The binder covers a largely helical surface of a bacterial acetyltransferase, where nonpolar side chains lie among acidic, basic and other polar ones. The binder is an antibody Fv, numbered sequentially along each chain. None of these designs has been made or assayed, and all structures and outcomes are computed.

Target: MNNSPTQPFPAPPALDPSHIAEATRQACIQAALTAFEDASMNGLCCEGAWESAVGAMQRLHLHEILRSVAPISAQ

Starting design: VH: QVQLQQSGAELARPGASVKLSCKASGYGGRILSRNWVKQRTGQGLEWIGEIISLIDETYYNEKFKGKATLTADKSSSTAYMQLSSLTSEDSAVYFCTRFYPFSFTPGPTKDYWGQGTLVTVSA VL: QAVVTQESALTTSPGETVTLTCRSSTGAVATVYSANWVQEKPDHLFTGLIGGNGKQAPGVPARFSGSLIGDKAALTITGAQTEDEAIYFCALGHLRHLVFGGGTKLTVL

The two are predicted to dock like this:
Amino acid sequence: MNNSPTQPFPAPPALDPSHIAEATRQACIQAALTAFEDASMNGLCCEGAWESAVGAMQRLHLHEILRSVAPISAQ
Amino acid sequence: QVQLQQSGAELARPGASVKLSCKASGYGGRILSRNWVKQRTGQGLEWIGEIISLIDETYYNEKFKGKATLTADKSSSTAYMQLSSLTSEDSAVYFCTRFYPFSFTPGPTKDYWGQGTLVTVSA
Amino acid sequence: QAVVTQESALTTSPGETVTLTCRSSTGAVATVYSANWVQEKPDHLFTGLIGGNGKQAPGVPARFSGSLIGDKAALTITGAQTEDEAIYFCALGHLRHLVFGGGTKLTVL
């Protein structure tokens, strides 16, 4: 099996569960912060800003999080 | 419009400490994350750390652990950075900024930068 | 700790396309880091151009675009303008840690 940089999407390697968990936690934190702050700066009340934060976490692209902690041979 | 207002220039002697402030103002005033960045004359930028005031979490560049201490006051939307045991290597302009480095969030985001605080350490 | 490398200086002319690059000593940018691009103009005027999601910040001219080229992040200015003369920093983010490159001084004409 060749892992050269030009190959598309190789089979994923074994992932470390603790790295996946930490990456997911950080993605959730960033999604919530971004959405809450942007909603607040656009004049939404705290309830509206909270709803925006929850929505952002719900829309996270989990597959991309998994890719961020695994080797990718090429793009 | 959101602004990050930093405290004024500091002149200090070696061995002293200084505490810099960064207040978020403007509509909403609810920036929850502040990053601190160091720029020495003739050199690039160094990330010092981040404070997320809502959850009282801090993240430090290992190089600045023991040098910098990040705190915040949520009621005033003000973040603070204390620099301790000052040396000439600490003379720099220090910026506070809000930006989000992760690629997982959708859509564009706006970064905010303070005007910088000059710290001069001289004997 | 990662070392982030950028060209120290580049020269271009108005109307030309120029590409600035950013690489990490610890791995391919696409697999480890979210790349951000920030412009510095005189008197410490910092403007975020490209965020870690690869998107232009609001209000940034369309001529600025971010991409990945091989194992590096890239900032391309398509049709450079004289006001684009500035220092450009990349910032590579990973798990809420950031490393800045040394900056590229872009001279336009």
């Amino acid at each position: 099996m060749n892992n050269s940089p030009t190959q598309p999407f190789p089979a994923p390697p074994a992932l470390d569960p603790s790295h996946i968990a930490e990456a997911t936690r950080q993605a959730c934190i960033q999604a919530a912060l971004t959405a809450f702050e942007d909603a607040s700066m656009n004049g939404l009340c705290c309830e509206g800003a909270w709803e925006s934060a929850v929505g952002a976490m719900q829309r996270l692209h989990l597959h991309e999080i998994l890719r961020s902690v695994a080797p990718i041979s090429a793009q | 419009q959101v602004q990050l207002q930093q405290s004024g220039a500091e002149l200090a002697r070696p061995g002293a400490s200084v505490k810099l402030s960064c207040k978020a103002s403007g509509y909403g005033g609810r920036i929850l994350s502040r990053n601190w960045v160091k720029q020495r004359t003739g050199q690039g930028l160094e990330w010092i750390g981040e404070i997320i005031s809502l959850i009282d979490e801090t993240y430090y560049n290992e190089k600045f652990k023991g040098k910098a201490t990040l705190t915040a006051d949520k009621s005033s939307s003000t973040a603070y950075m204390q620099l301790s045991s000052l040396t000439s290597e600490d003379s720099a302009v220090y910026f506070c900024t809000r930006f989000y480095p992760f690629s997982f969030t959708p859509g564009p985001t706006k970064d905010y930068w303070g005007q910088g605080t000059l710290v001069t350490v001289s004997a | 700790q990662a070392v982030v490398t950028q060209e120290s200086a580049l020269t271009t002319s108005p109307g030309e396309t120029v590409t600035l690059t950013c690489r990490s000593s610890t791995g391919a940018v696409a697999t480890v880091y979210s790349a951000n691009w920030v412009q510095e103009k005189p008197d410490h005027l910092f403007t975020g151009l490209i965020g870690g999601n690869g998107k232009q910040a609001p209000g940034v001219p369309a001529r600025f675009s971010g991409s990945l080229i091989g194992d590096k992040a890239a900032l391309t200015i398509t049709g450079a303008q004289t006001e684009d003369e500035a220092i450009y920093f990349c910032a590579l983010g990973h798990l809420r840690h950031l490393v800045f490159g040394g900056g590229t001084k872009l001279t336009v004409l």

Each candidate carries one mutation and is compared with the incumbent, the best design up to that point.

## Heavy-chain S103->T

In the S103->T variant, predicted recognition of the target is about equal to the incumbent's. Neither side chain makes a steady target contact at this CDR-H3 position, so the added methyl group has no evident partner. Light-chain T31 loses its packing against target I72. The starting design stays.

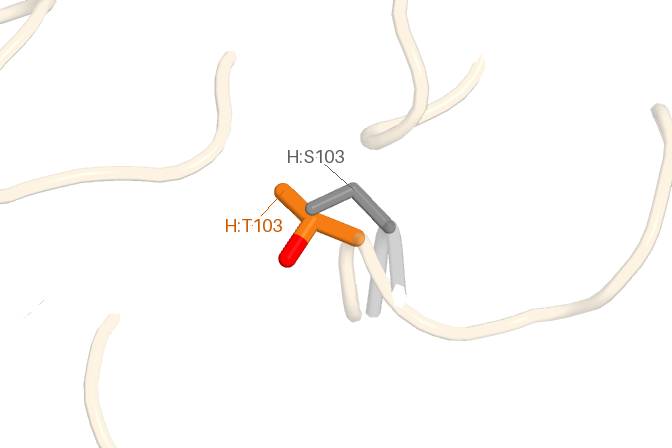
Heavy-chain S103->T, with the old side chain gray and the new one orange; target residues, blue in other close-ups, are too distant to be drawn. Only one of the repeated predictions is pictured each time, with dashes for its possible hydrogen bonds; the discussion ignores those that don't recur across predictions.

## Heavy-chain G28->T

If G28->T is tested, it is expected to come out roughly level with the incumbent. The CDR-H1 glycine has no steady target contact. The candidate cannot be placed reliably on the target, so the comparison is uncertain, and the mutation is not kept.

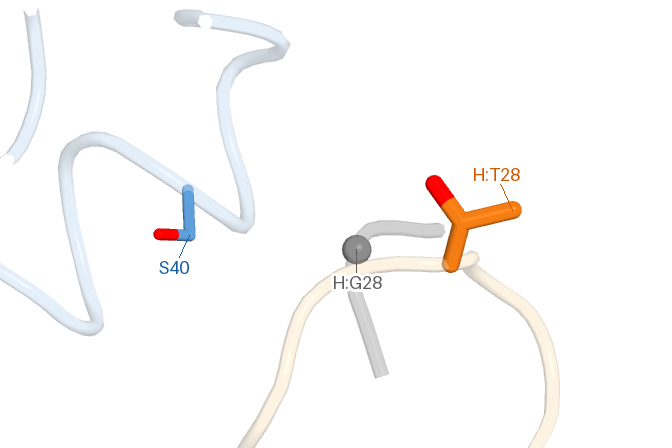
Heavy-chain G28->T, laid onto the earlier design's pose, with target S40.

## Heavy-chain I31->S

Under I31->S, modelled affinity holds about steady. The CDR-H1 isoleucine packs against target M41, and serine offers much less nonpolar surface. This candidate's placement is also uncertain, so the tie does not show that the contact is dispensable. The isoleucine stays.

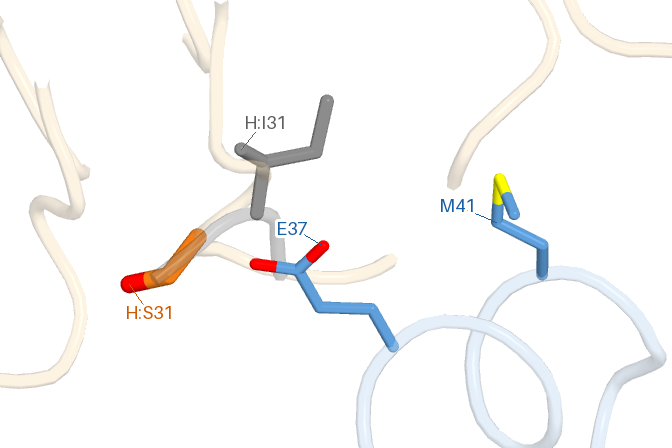
Heavy-chain I31->S, with target E37 and M41.

## Heavy-chain G107->E

The G107->E variant is predicted to be a better binder than the incumbent. The CDR-H3 glycine has no steady contact, whereas glutamate forms a salt bridge with target R59. The binder also shifts: heavy-chain E50 gains a hydrogen bond to target Q30, and heavy-chain I52 leaves target L33. The charge pair probably helps, although the rearrangement may contribute too. This candidate becomes the incumbent.

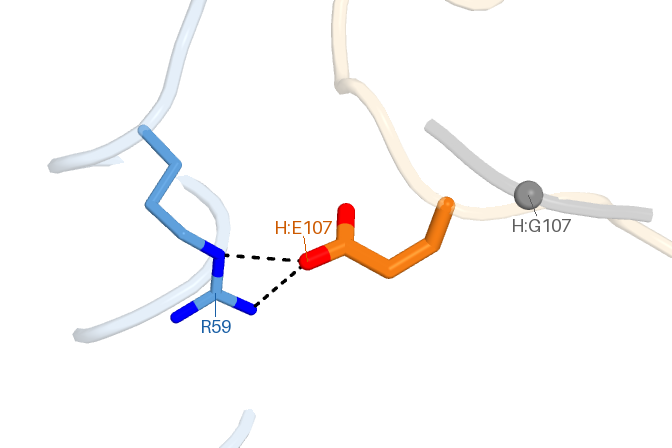
Heavy-chain G107->E, with target R59.

## Light-chain H94->R

The computed outcome of H94->R for target engagement is an improvement. The CDR-L3 histidine hydrogen-bonds to the backbone of target S68 and packs against target I72. Arginine keeps both interactions and also bonds to the backbone of target A70. Its length and multiple donors plausibly suit the carbonyls exposed where this helix ends. The mutation is carried forward with heavy-chain G107->E.

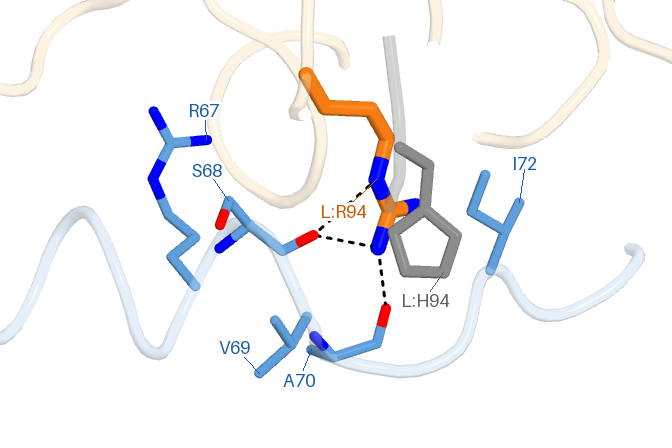
Light-chain H94->R, with target S68, A70 and I72.

## Heavy-chain P106->D

With P106->D, the binder is predicted to hold the target more loosely. The CDR-H3 proline packs against target R59 and H61. Aspartate keeps the H61 contact and adds a hydrogen bond there, but loses R59 despite their opposite charges. Proline's packing and its restraint of the loop may be worth more than the new bond, and it is retained.

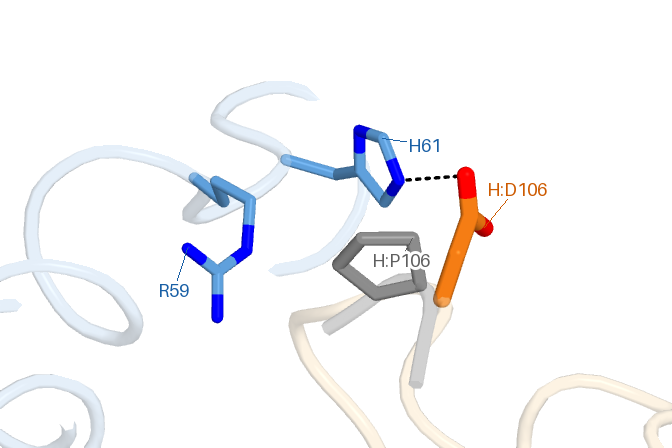
Heavy-chain P106->D, with target R59 and H61.

## Heavy-chain E107->W

In the E107->W variant, modelled recognition is poorer than in the incumbent. Tryptophan packs against target A56 and R59 but cannot form the glutamate's salt bridge. Added bulk apparently does not make up for the missing charge pair, and the mutation is dropped.

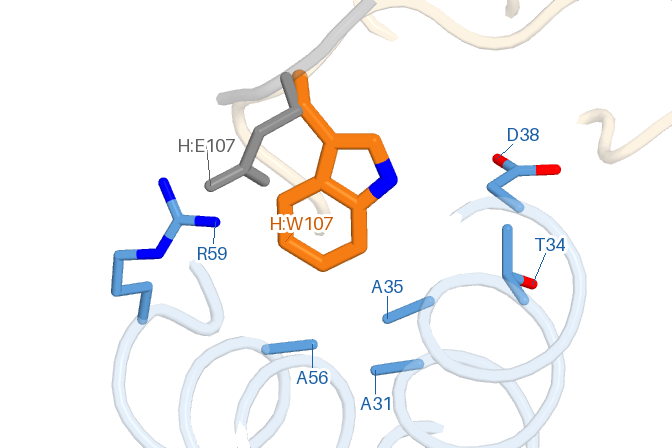
Heavy-chain E107->W, with target residues including A56 and R59.

## Heavy-chain F104->T

If F104->T is tested, it is expected to fall far behind the incumbent. The CDR-H3 phenylalanine packs against target A27, E64, I65 and S68, and its backbone hydrogen-bonds to that of target H61. Threonine keeps the backbone bond and touches E64 and I65, but loses A27 and S68. It seems too small to bridge the two target helices, so phenylalanine stays.

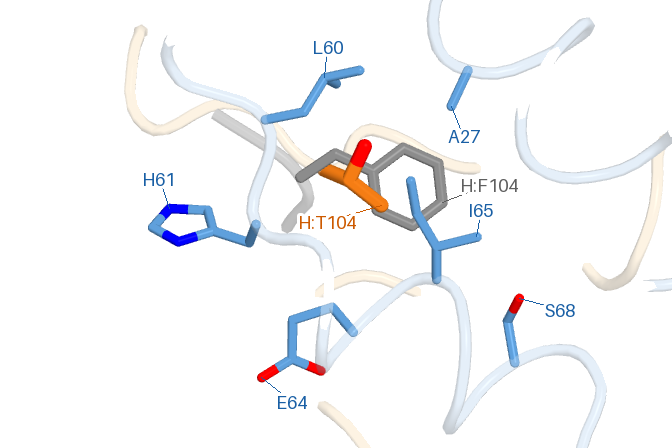
Heavy-chain F104->T, with target A27, H61, E64, I65 and S68.

## Heavy-chain F104->D

Under F104->D, predicted affinity goes down. Aspartate also keeps the backbone bond to target H61, but exchanges all of the ring's packing for a contact with target L60. Both replacements suggest that this site needs a large nonpolar group, although the contacts do not explain why aspartate costs less than threonine. The incumbent is unchanged.

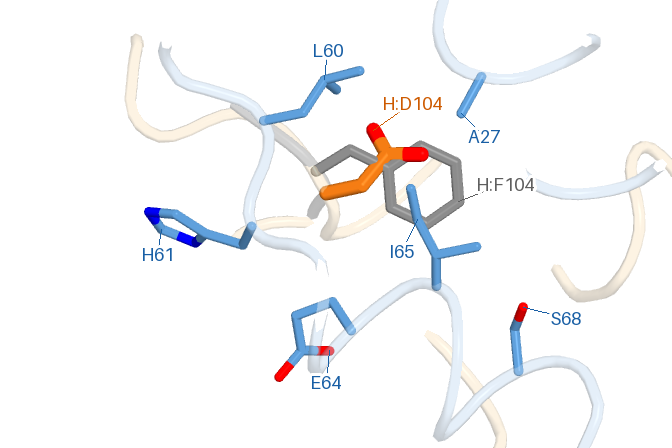
Heavy-chain F104->D, with target residues including L60, H61 and I65.

## Heavy-chain Y100->R

The Y100->R variant is computed to be a worse binder than the incumbent. The CDR-H3 tyrosine lies against target Q30 and T34. Arginine stays on T34, hydrogen-bonds to it and forms a salt bridge with target E37, but gives up Q30. A flat ring may fit this helix face better than a flexible, charged side chain. Tyrosine is retained.

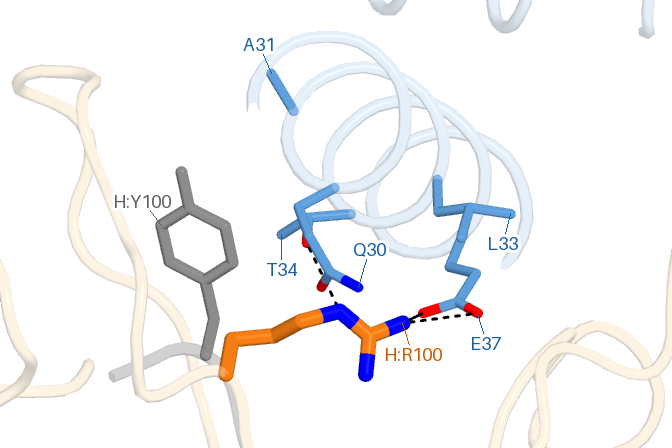
Heavy-chain Y100->R, with target Q30, T34 and E37.

## Heavy-chain Y100->S

The predicted effect of Y100->S on target engagement is a loss. Serine only grazes target Q30 and no longer packs against target T34, while heavy-chain F102 also leaves Q30. As with arginine, reduced coverage of Q30 is a likely cost, and the mutation is not kept.

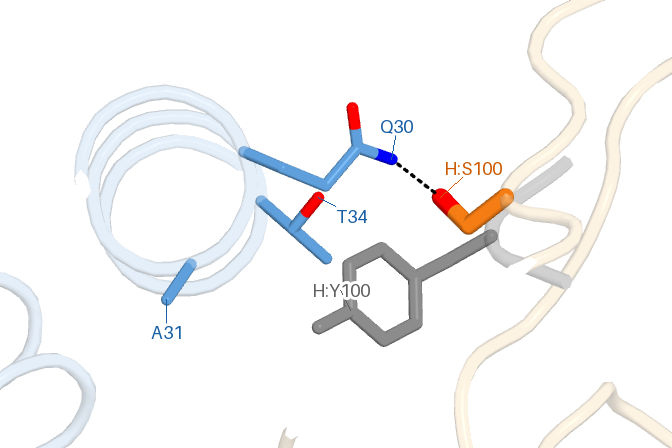
Heavy-chain Y100->S, with target Q30, A31 and T34.

## Heavy-chain E107->Y

With E107->Y, the binder is expected to bind more loosely. Tyrosine packs against target A35 and A56 and hydrogen-bonds to the A35 backbone, but the salt bridge to target R59 disappears. Heavy-chain F104 also loses target E64 and S68. Both aromatic replacements thus give up the charge pair and disturb this nearby packing, and either effect could matter. Glutamate stays.

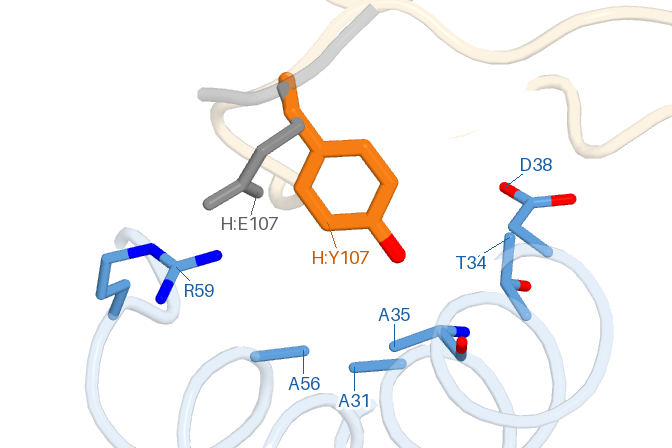
Heavy-chain E107->Y, with target residues including A35, A56 and R59.

## Light-chain R96->Y

In the R96->Y variant, predicted recognition improves over the incumbent. The CDR-L3 arginine forms a salt bridge with target E22 but also sits close to the like charge of target R25. Tyrosine gives up both and packs against target Q26. Elsewhere, heavy-chain L54 gains target L33, and heavy-chain Y100 gains target A31. A neutral ring may suit this patch of mixed charge because it packs without repulsion. The mutation joins the incumbent.

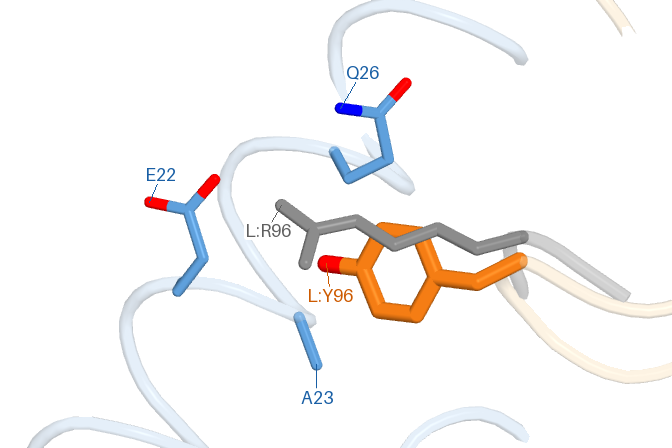
Light-chain R96->Y, with target E22, A23 and Q26.

## Light-chain Y33->D

If Y33->D is tested, it is predicted to come out far behind the incumbent. The CDR-L1 tyrosine hydrogen-bonds through its backbone to target R67, whereas aspartate makes no steady contact. Light-chain A30 also loses its bond to R67, and light-chain T26 leaves target I72. This suggests that tyrosine helps position the loop, and it is retained.

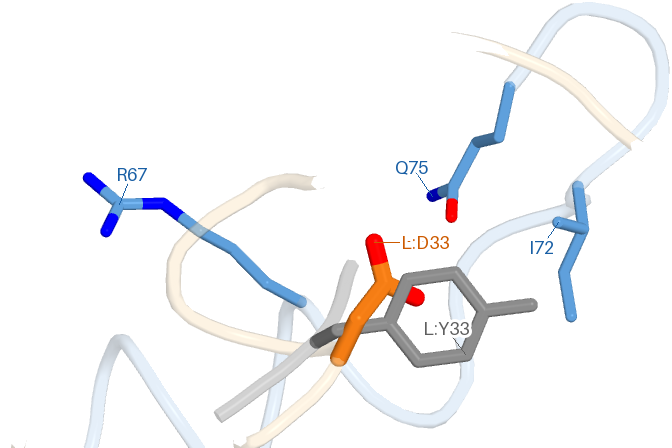
Light-chain Y33->D, with target R67, I72 and Q75.

## Light-chain Y33->F

Under Y33->F, computed affinity drops sharply. Phenylalanine lacks only the hydroxyl and keeps the backbone bond to target R67, so the local contacts do not explain the loss. Packing is lost elsewhere, including that of light-chain L95 against target Q26. The hydroxyl, absent in both replacements, may have a structural role. Tyrosine again stays.

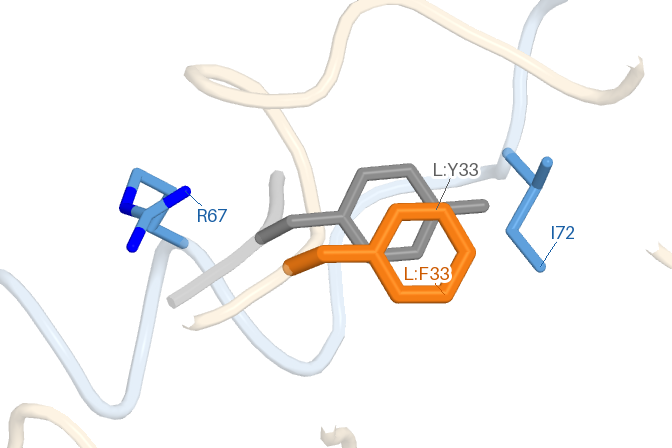
Light-chain Y33->F, with target R67 and I72.

## Heavy-chain P106->D with light-chain Y96

On the current incumbent, P106->D is predicted to give a far worse binder. Aspartate again hydrogen-bonds to target H61 and loses proline's packing against target R59, and heavy-chain Y100 now leaves target A31. The preference for proline holds in both backgrounds, though the contacts do not clearly account for the larger penalty here. The mutation is dropped.

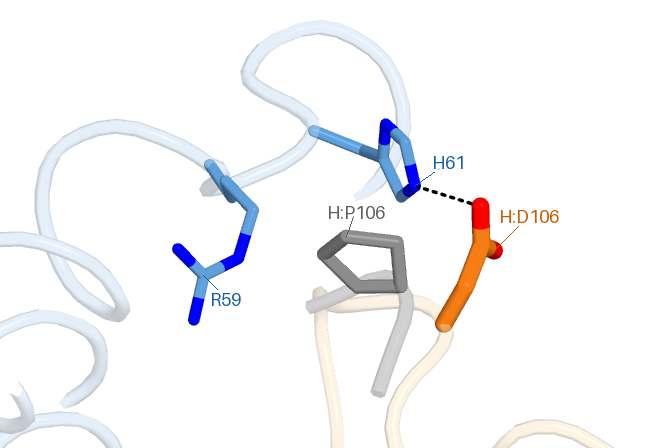
Heavy-chain P106->D, with target R59 and H61.

## Heavy-chain L54->F

The modelled outcome of L54->F is weaker engagement. Both side chains pack against target L33 from CDR-H2, so the ring adds no new partner. Meanwhile, heavy-chain I31 leaves target M41, and heavy-chain E50 loses its hydrogen bond to target Q30. The extra bulk may unsettle the surrounding interface, and leucine is retained.

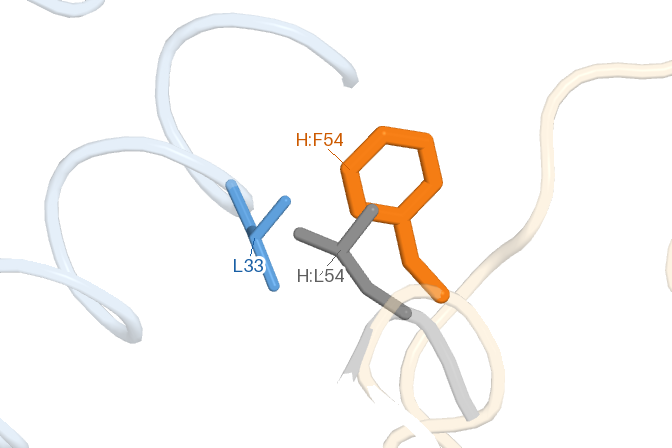
Heavy-chain L54->F, with target L33.

## What the predictions favor

The best design combines heavy-chain G107->E with light-chain H94->R + R96->Y. It is predicted to bind far better than the starting design, with moderate confidence in the modelled interface.

Final design: VH: QVQLQQSGAELARPGASVKLSCKASGYGGRILSRNWVKQRTGQGLEWIGEIISLIDETYYNEKFKGKATLTADKSSSTAYMQLSSLTSEDSAVYFCTRFYPFSFTPEPTKDYWGQGTLVTVSA VL: QAVVTQESALTTSPGETVTLTCRSSTGAVATVYSANWVQEKPDHLFTGLIGGNGKQAPGVPARFSGSLIGDKAALTITGAQTEDEAIYFCALGRLYHLVFGGGTKLTVL

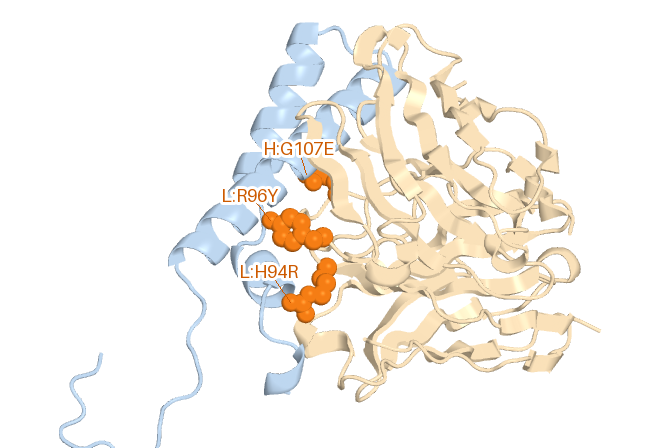
The final complex, with the target pale blue, the binder pale orange and the side chains that differ from the start as orange spheres.

The predictions favor a CDR-H3 that combines aromatic packing with well-placed charge. Heavy-chain F104 spans target A27 and I65, and heavy-chain Y100 covers target Q30, A31 and T34. Heavy-chain P106 rests against target R59 and H61, while heavy-chain E107 pairs with R59. Heavy-chain R98, which is not varied here, pairs with target E37 and D38, and the aliphatic heavy-chain L54 suits target L33.

On the light chain, they favor a long hydrogen-bond donor at 94 for the backbone of target S68 and A70, a neutral aromatic at 96 against target Q26, and tyrosine specifically at 33, beside target R67.

They disfavor small or charged replacements for heavy-chain Y100 and F104, aspartate at heavy-chain 106, aromatics at heavy-chain 54 or 107, and loss of the light-chain Y33 hydroxyl. New polar contacts appear most useful where they preserve existing packing and avoid a nearby like charge.